# Mutations in a nanobody against protoporphyrinogen IX oxidase

The target is menaquinone-dependent protoporphyrinogen IX oxidase from Nonomuraea, an enzyme of heme synthesis, of which this sequence may represent a single domain.

Target sequence: MRVAIIVDRTGPDRLLADWLAERACEEGYEVDLIDLAQAADLEPWLEDADVLVVVTPCALPPGKPIIQI

The binder is a nanobody (VHH) of 126 residues, with the starting sequence: QVQLVESGGGLVQAGGSLRLSCAVSGRTVGDFGSGWFRQAPGKEREFVAGISWRRGRTYVADSAKGRFTISRDNAKNSVYLQMDSLKPEDTALYYCAADNTRYNIIDTDPSDYDYWGQGTQVTVSS

Predicted starting complex, target first:
Amino acid sequence: MRVAIIVDRTGPDRLLADWLAERACEEGYEVDLIDLAQAADLEPWLEDADVLVVVTPCALPPGKPIIQI
Amino acid sequence: QVQLVESGGGLVQAGGSLRLSCAVSGRTVGDFGSGWFRQAPGKEREFVAGISWRRGRTYVADSAKGRFTISRDNAKNSVYLQMDSLKPEDTALYYCAADNTRYNIIDTDPSDYDYWGQGTQVTVSS
């Protein structure tokens, strides 16, 4: 199961997002930690994800389960 | 036990190209995230390009975007930096770095990297 965690790592959410990524990795998930500062277009970064965990609010492509933190 | 050894640096004229290599030993290159950093005299070490753990997502710093490409070759256990359209301001000591992170992230802060090579000098003359 692949989890994409979406965050602006230049902002206050960095520590929470990094913690969530570490916990998900420990539970056996395949984790993508996606920094909004690096991704001008999110869609290519998200195409293989099974679920999106949104730590920093942002516009998202449709069609995937979303967990908003 | 993990070791990173850079090579491929040298003197090149502006507009030229170089390919830097980072030979990895002690661990499979696809099992950590990797990056290239550079440091010019009197300046802080700065991020150039990174490639993520396993999936190999790439990110290139704005100063090098469109000119530099990071890649990885699992068969040779190596990371590469292809540098095209070189400018005098690219002159620096270039370092290969790797992190111990087990999820796909591209870190741009040197403090997030656990392993470092000793560097290879790139000098770009005008």

Residues are numbered sequentially along each chain, rather than by an antibody scheme. The target site centres on a strand comprising Val31, Asp32 and Leu33. On one side lies a helical face running from Arg14 to Cys25, with Arg9 in a nearby loop; on the other lie Arg2 and helical residues from Ala37 to Asp48. The nanobody initially meets this surface through CDR2 and CDR3, and is the current lead until a variant outperforms it. All structures and binding effects described here are computed, not measured.

1. Binding with Tyr59Leu/Ile106Tyr is predicted to worsen. In the starting design, CDR2 Tyr59 rests against target Gln38, to which CDR3 Ile106 makes a backbone hydrogen bond. The variant has no reliable pose. Both neighbours of Gln38 change shape at once, so neither mutation can be blamed alone.

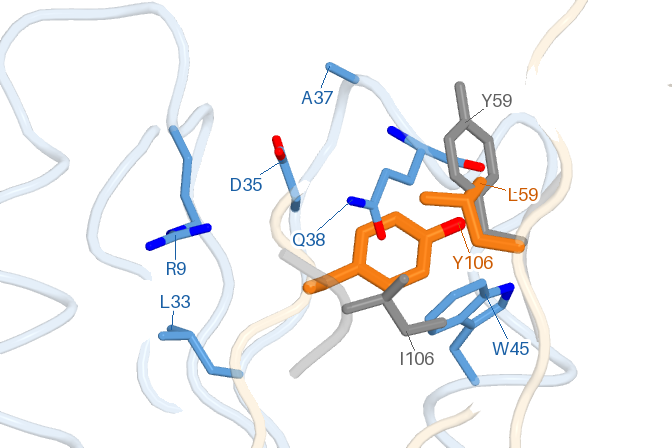
Tyr59Leu/Ile106Tyr laid onto the earlier pose near target Leu33, Gln38 and Trp45, with old side chains gray, new ones orange and target residues blue. In every panel, a dashed line is a polar contact in that particular model; the text goes by what most predictions agree on, which may be fewer bonds.

2. Arg55Tyr/Tyr103Gln/Asn104Tyr leaves the nanobody a weaker predicted binder. In the current lead, Arg55 forms salt bridges with target Asp32 and Asp48, while Tyr103 covers target Ala21, Cys25, Val31 and Leu33. Asn104 pairs its backbone with the target strand and hydrogen-bonds to Asp32. Changing a charge, a ring and a small amide together may explain why the variant cannot be placed with confidence.

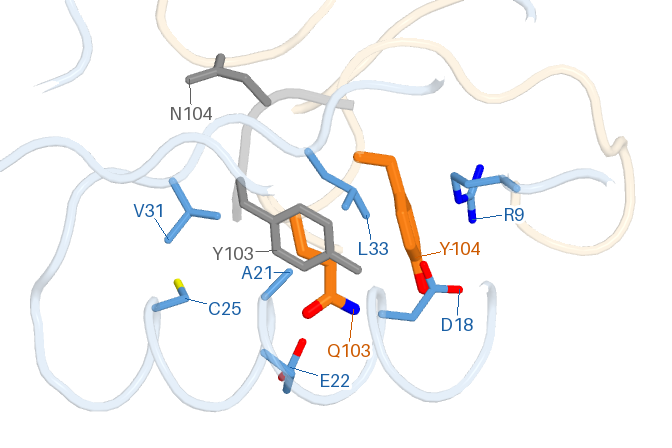
Tyr103Gln and Asn104Tyr laid onto the earlier pose beside target Ala21, Cys25, Val31 and Leu33.

3. The complex between the target and the Asn104Val/Ile106Thr/Thr108Val variant is modelled as less tight than that of the current lead. Valine lacks the amide with which Asn104 can hydrogen-bond to target Asp32, and the other mutations alter residues beside target Gln38, which Thr108 only grazes. No dependable pose emerges to separate these effects.

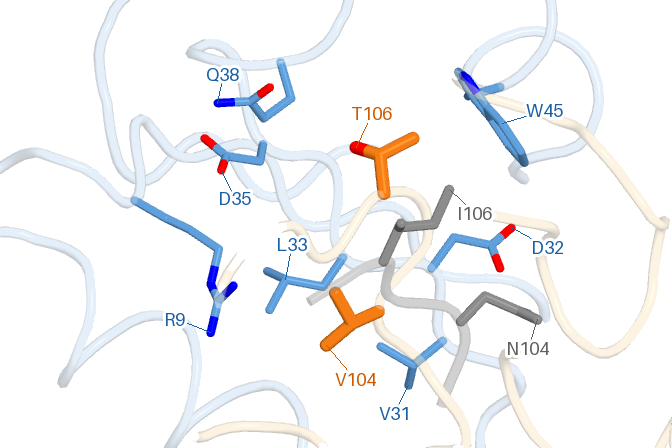
Asn104Val and Ile106Thr near target Val31, Asp32, Leu33 and Gln38.

4. The Tyr59Met variant loses predicted affinity, and its placement becomes uncertain. This mutation isolates position 59, and suggests that a flexible chain is a poor substitute for a flat ring against target Gln38.

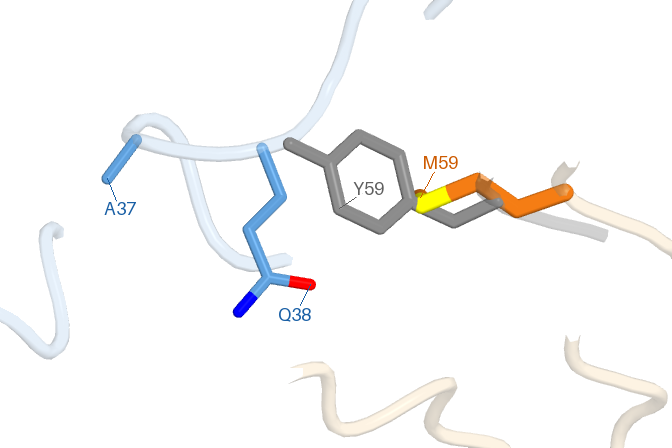
Tyr59Met beside target Ala37 and Gln38.

5. Our model estimates that Tyr59Phe/Arg102Ser/Asp107Val boosts binding, and this variant becomes the current lead. Phe59 stays against target Gln38, so the hydroxyl appears dispensable. Ser102 settles against target Cys25, which Arg102 only brushed. Val107 gives up the salt bridge to target Arg9. Elsewhere, binder Arg54 gains one with target Glu30, although close to the like-charged Arg2, and binder Arg55 loses its bridge to Asp32. The gain cannot be assigned to any one mutation.

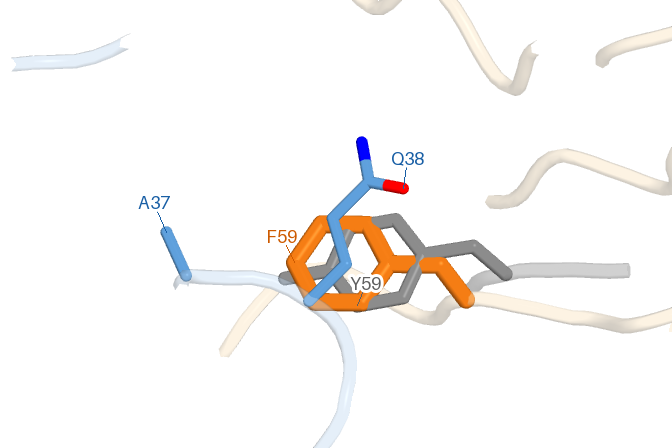
Tyr59Phe beside target Ala37 and Gln38.

6. If Phe59Gln/Asn104Arg/Ile105Glu is tested, it is expected to fall far behind the current lead. The mutations remove the ring at target Gln38, put a long cation at the strand pairing, and introduce an acid where Ile105 lies against target Arg9 and Leu33. Glutamate might pair with Arg9, but would be a poor neighbour for leucine. No credible pose is found.

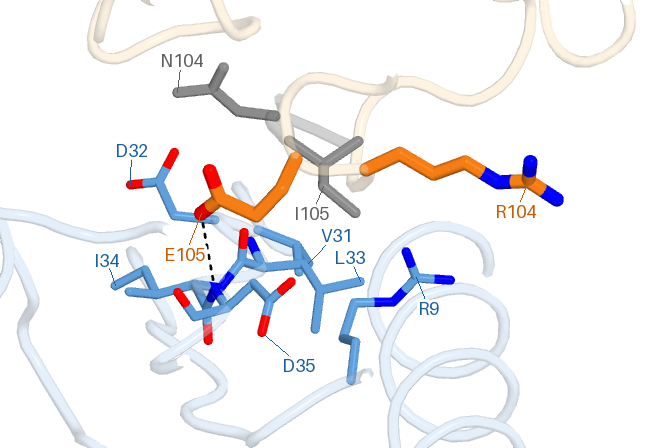
Asn104Arg and Ile105Glu near target Arg9, Val31, Asp32 and Leu33.

7. Binding with Asp99Tyr is predicted to improve, and the mutation is carried forward. Neither residue makes lasting contact with the target, so the effect is presumably indirect, perhaps through the shape of CDR3. Binder Arg55 regains target Asp32 and lies against Arg2, binder Asn104 recovers a hydrogen bond to the Val31 backbone, and binder Arg54 no longer sits close to Arg2.

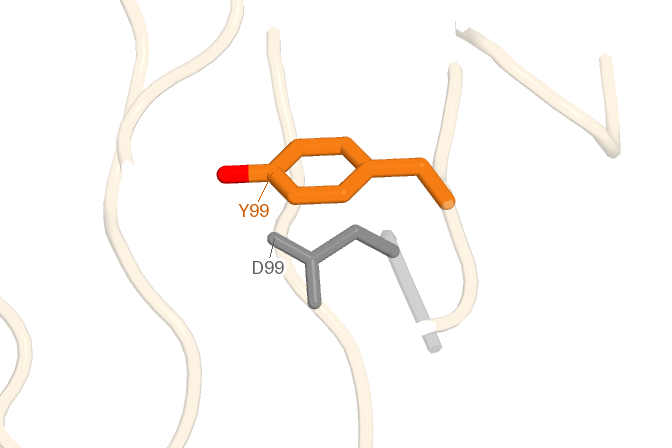
Asp99Tyr, with no target residue close enough to be drawn.

8. Ser102Trp/Tyr103Glu/Ile106Leu leaves the nanobody a much weaker predicted binder, without a trustworthy pose. Glutamate replaces a ring that covers a largely nonpolar patch bordered by target Glu22, a plausible mismatch in both shape and charge. However, the added bulk near target Cys25 and the altered branching beside Gln38 may also contribute.

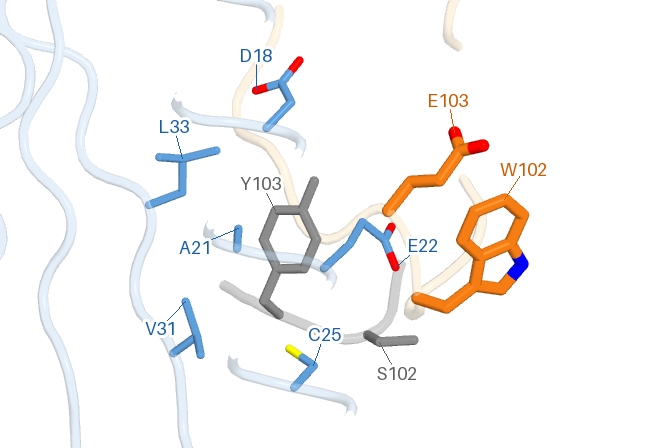
Ser102Trp and Tyr103Glu laid onto the earlier pose near target Ala21, Glu22, Cys25 and Val31.

9. The complex with the Phe59Pro variant is modelled as far less tight than that of the current lead, and its geometry is unresolved. Proline removes the ring that meets target Gln38 and may also distort the binder backbone. The result agrees with the other non-aromatic replacements at this position.

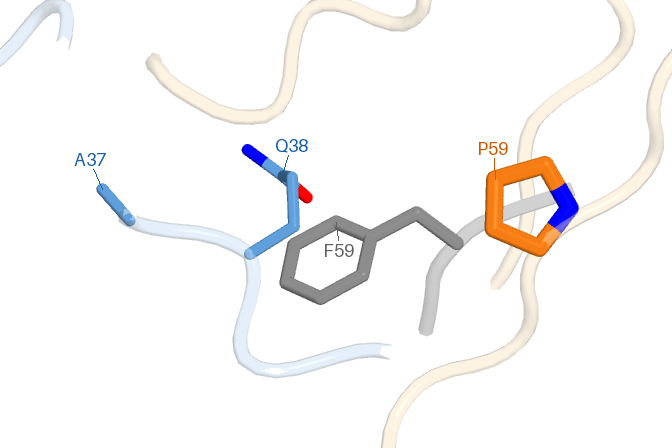
Phe59Pro beside target Ala37 and Gln38.

10. The Arg55Val/Arg57Trp variant gains predicted affinity and becomes the current lead. Val55 forfeits the salt bridges to target Asp32 and Asp48, and only skims Arg2 and Asp32. Arg57 had paired with Asp32 and hydrogen-bonded to the target Trp45 backbone; Trp57 instead spreads across Asp32, Ile34 and Trp45. Binder Arg54 takes up a bridge to Asp32, again near Arg2, while Ser102 closes on target Cys25 and Asn104 loses a bond to Val31. Nonpolar burial and the substitute bridge may together outweigh the losses.

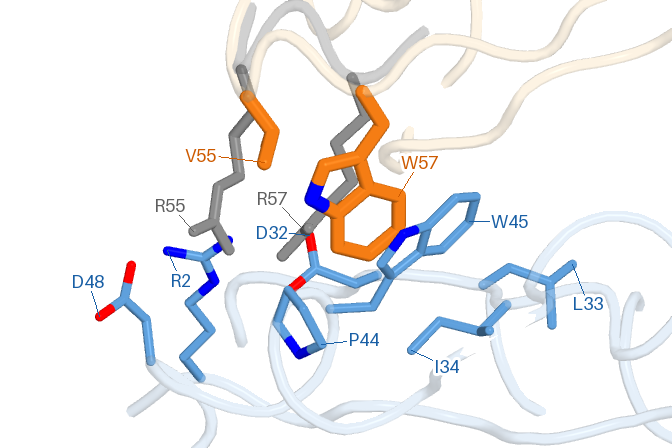
Arg55Val/Arg57Trp near target Arg2, Asp32, Ile34, Trp45 and Asp48.

11. Our model estimates that Trp57Tyr/Ile105Leu greatly diminishes binding. Both mutations are conservative, yet no convincing pose survives. Tyrosine offers less surface to target Ile34 and Trp45, and leucine branches differently against target Arg9 and Leu33; either change could be responsible.

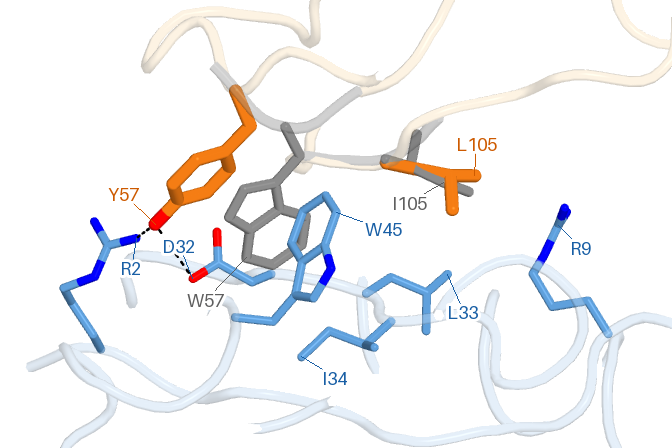
Trp57Tyr/Ile105Leu near target Arg9, Leu33, Ile34 and Trp45.

12. If Ile105Tyr is tested, it is expected to come out well behind the current lead. Tyrosine still meets target Leu33 but loses the contact that isoleucine makes with Arg9. Together with the variants carrying glutamate or leucine here, this suggests a space suited to a compact, beta-branched, nonpolar side chain.

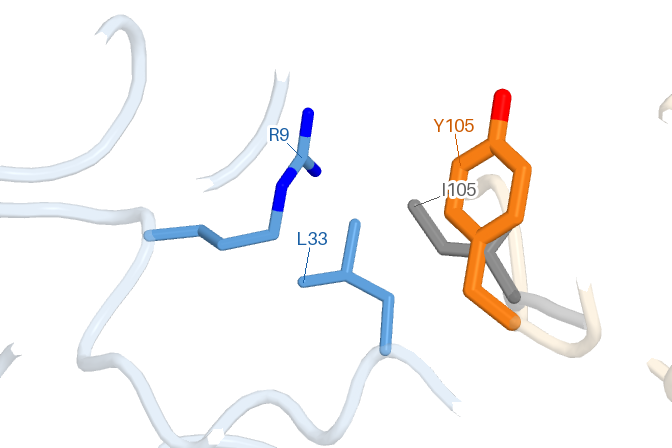
Ile105Tyr beside target Arg9 and Leu33.

13. Binding with Val55Arg/Trp57Gly/Asp112Glu is predicted to improve, making this variant the current lead. The restored Arg55 bridges target Asp32 and Asp48 and lies against Trp45 and Arg2, despite the latter's like charge. Gly57 makes only glancing contact with target Leu42 and Trp45. Asp112 paired with target Arg14 alone, whereas the longer Glu112 also reaches Arg9, though it approaches the acidic Asp18. Binder Ser52 now meets target Trp45, and binder Phe59 and framework Lys65 engage Asp41, the latter by a salt bridge. Binder Arg54 and Ser102 draw away from target Asp32 and Cys25, respectively. Glycine may let CDR2 sit closer, but its contribution is not isolated.

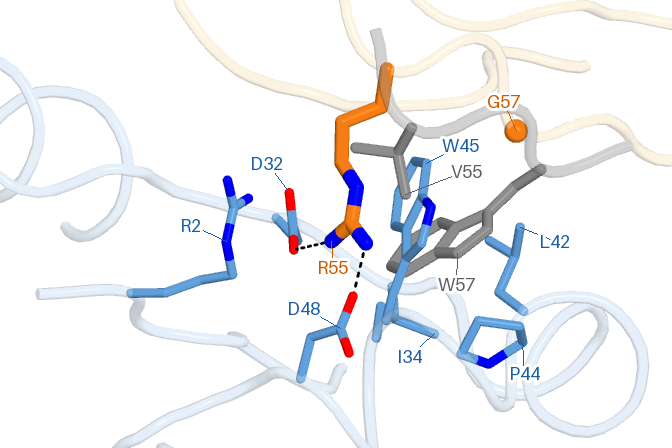
Val55Arg and Trp57Gly near target Asp32, Leu42, Trp45 and Asp48.

14. Ser52Asp/Asn104Arg/Ile106Val leaves the nanobody a far weaker predicted binder, with no settled pose. Aspartate brings charge to the contact with target Trp45, arginine may crowd the strand pairing, and valine shortens a side chain that now reaches target Leu42. Each is a plausible cost.

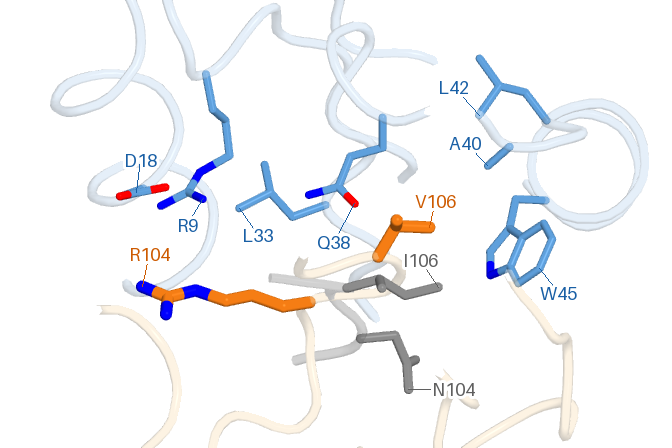
Asn104Arg and Ile106Val near target Leu33, Gln38, Leu42 and Trp45.

15. The complex with the Thr58Pro/Tyr103Trp/Ile105Leu variant is modelled as much less tight than that of the current lead. Thr58 only brushes target Asp41 and Leu42, but proline could constrain CDR2. Tryptophan enlarges the ring over target Ala21 and Cys25, and leucine again replaces isoleucine at target Leu33. The pose is too uncertain to distinguish these causes.

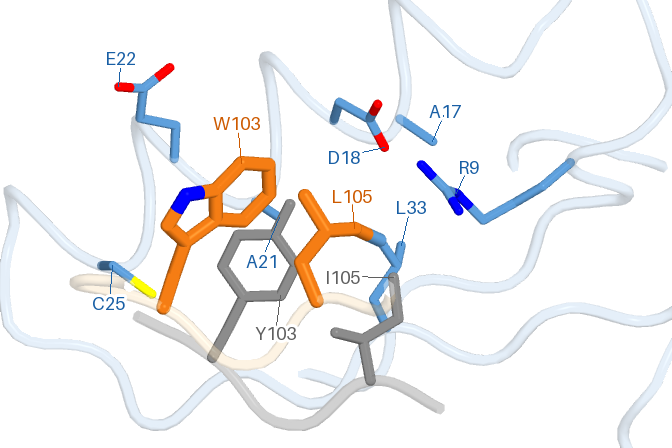
Tyr103Trp and Ile105Leu near target Arg9, Ala21, Cys25 and Leu33.

16. The Arg55His/Thr58Ile variant loses a great deal of predicted affinity. Histidine hydrogen-bonds to target Asp48 but forms neither of arginine's salt bridges, and Ile58 has no stable contact. Binder Phe59 and Lys65 lose target Asp41, and Asn104 loses Trp45. Binder Arg54 returns to target Asp32, and Ser102 to Cys25, evidently without compensating. Unlike the Val55 design, this one has no Trp57, which may explain why losing arginine is tolerated less well.

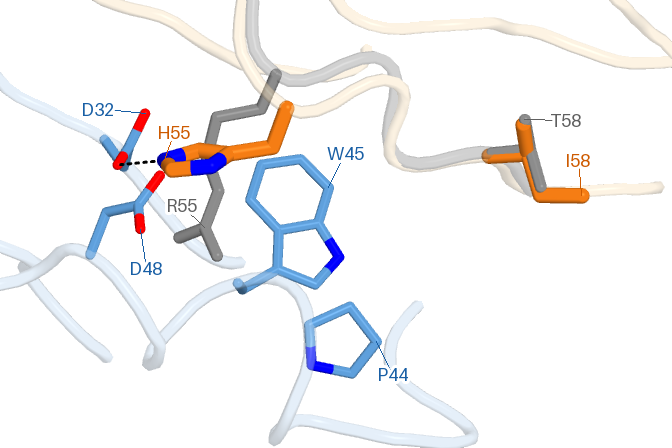
Arg55His/Thr58Ile near target Asp32, Trp45 and Asp48, with the old binder laid onto the new pose.

17. Our model estimates that Thr108Gln leaves binding about the same, and the mutation is not retained. Glutamine hydrogen-bonds to target Gln38, which threonine only grazes, and binder Ile106 gains contact with the same residue. The new bond may do little more than replace bonds to water.

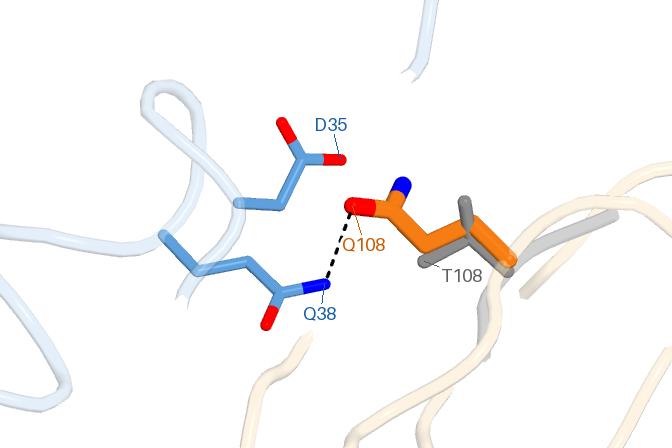
Thr108Gln beside target Asp35 and Gln38.

The best design overall is variant 13, which carries Arg57Gly/Tyr59Phe/Asp99Tyr/Arg102Ser/Asp107Val/Asp112Glu relative to the start. It is predicted to bind far better than the starting nanobody, and its interface is modelled with confidence.

Final sequence: QVQLVESGGGLVQAGGSLRLSCAVSGRTVGDFGSGWFRQAPGKEREFVAGISWRRGGTFVADSAKGRFTISRDNAKNSVYLQMDSLKPEDTALYYCAAYNTSYNIIVTDPSEYDYWGQGTQVTVSS

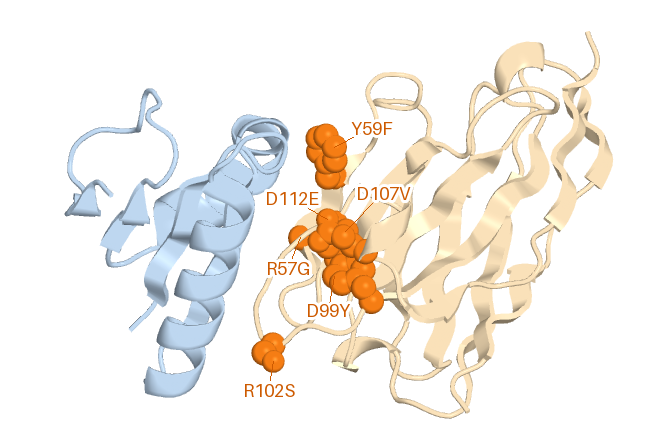
The final complex, with the target pale blue, the binder pale orange and side chains that differ from the start shown as orange spheres.

The predictions favor a binder whose CDR3 pairs with the target strand through Asn104, flanked by Tyr103 over the Ala21 and Cys25 patch and by Ile105 against Arg9 and Leu33. Ile106 adds a backbone bond to target Gln38 and nonpolar contact with Leu42. Every variant altering these binder residues is predicted to be weaker, although only position 105 is changed in isolation.

Around this core, the predictions favor an aromatic ring at binder position 59 against target Gln38, small residues at 52 and 57 near target Trp45, and tyrosine at 99 away from the interface. They also favor complementary charges: binder Arg55 for target Asp32 and Asp48, Lys65 for Asp41, and Glu112 for Arg9 and Arg14. Val55 with Trp57 offers a nonpolar alternative in an earlier lead. The changes to avoid, on this computed evidence, are loss of the ring at 59, a bulky ring at 105, and probably new charges at 103 to 105 or removal of Arg55 without compensating contact.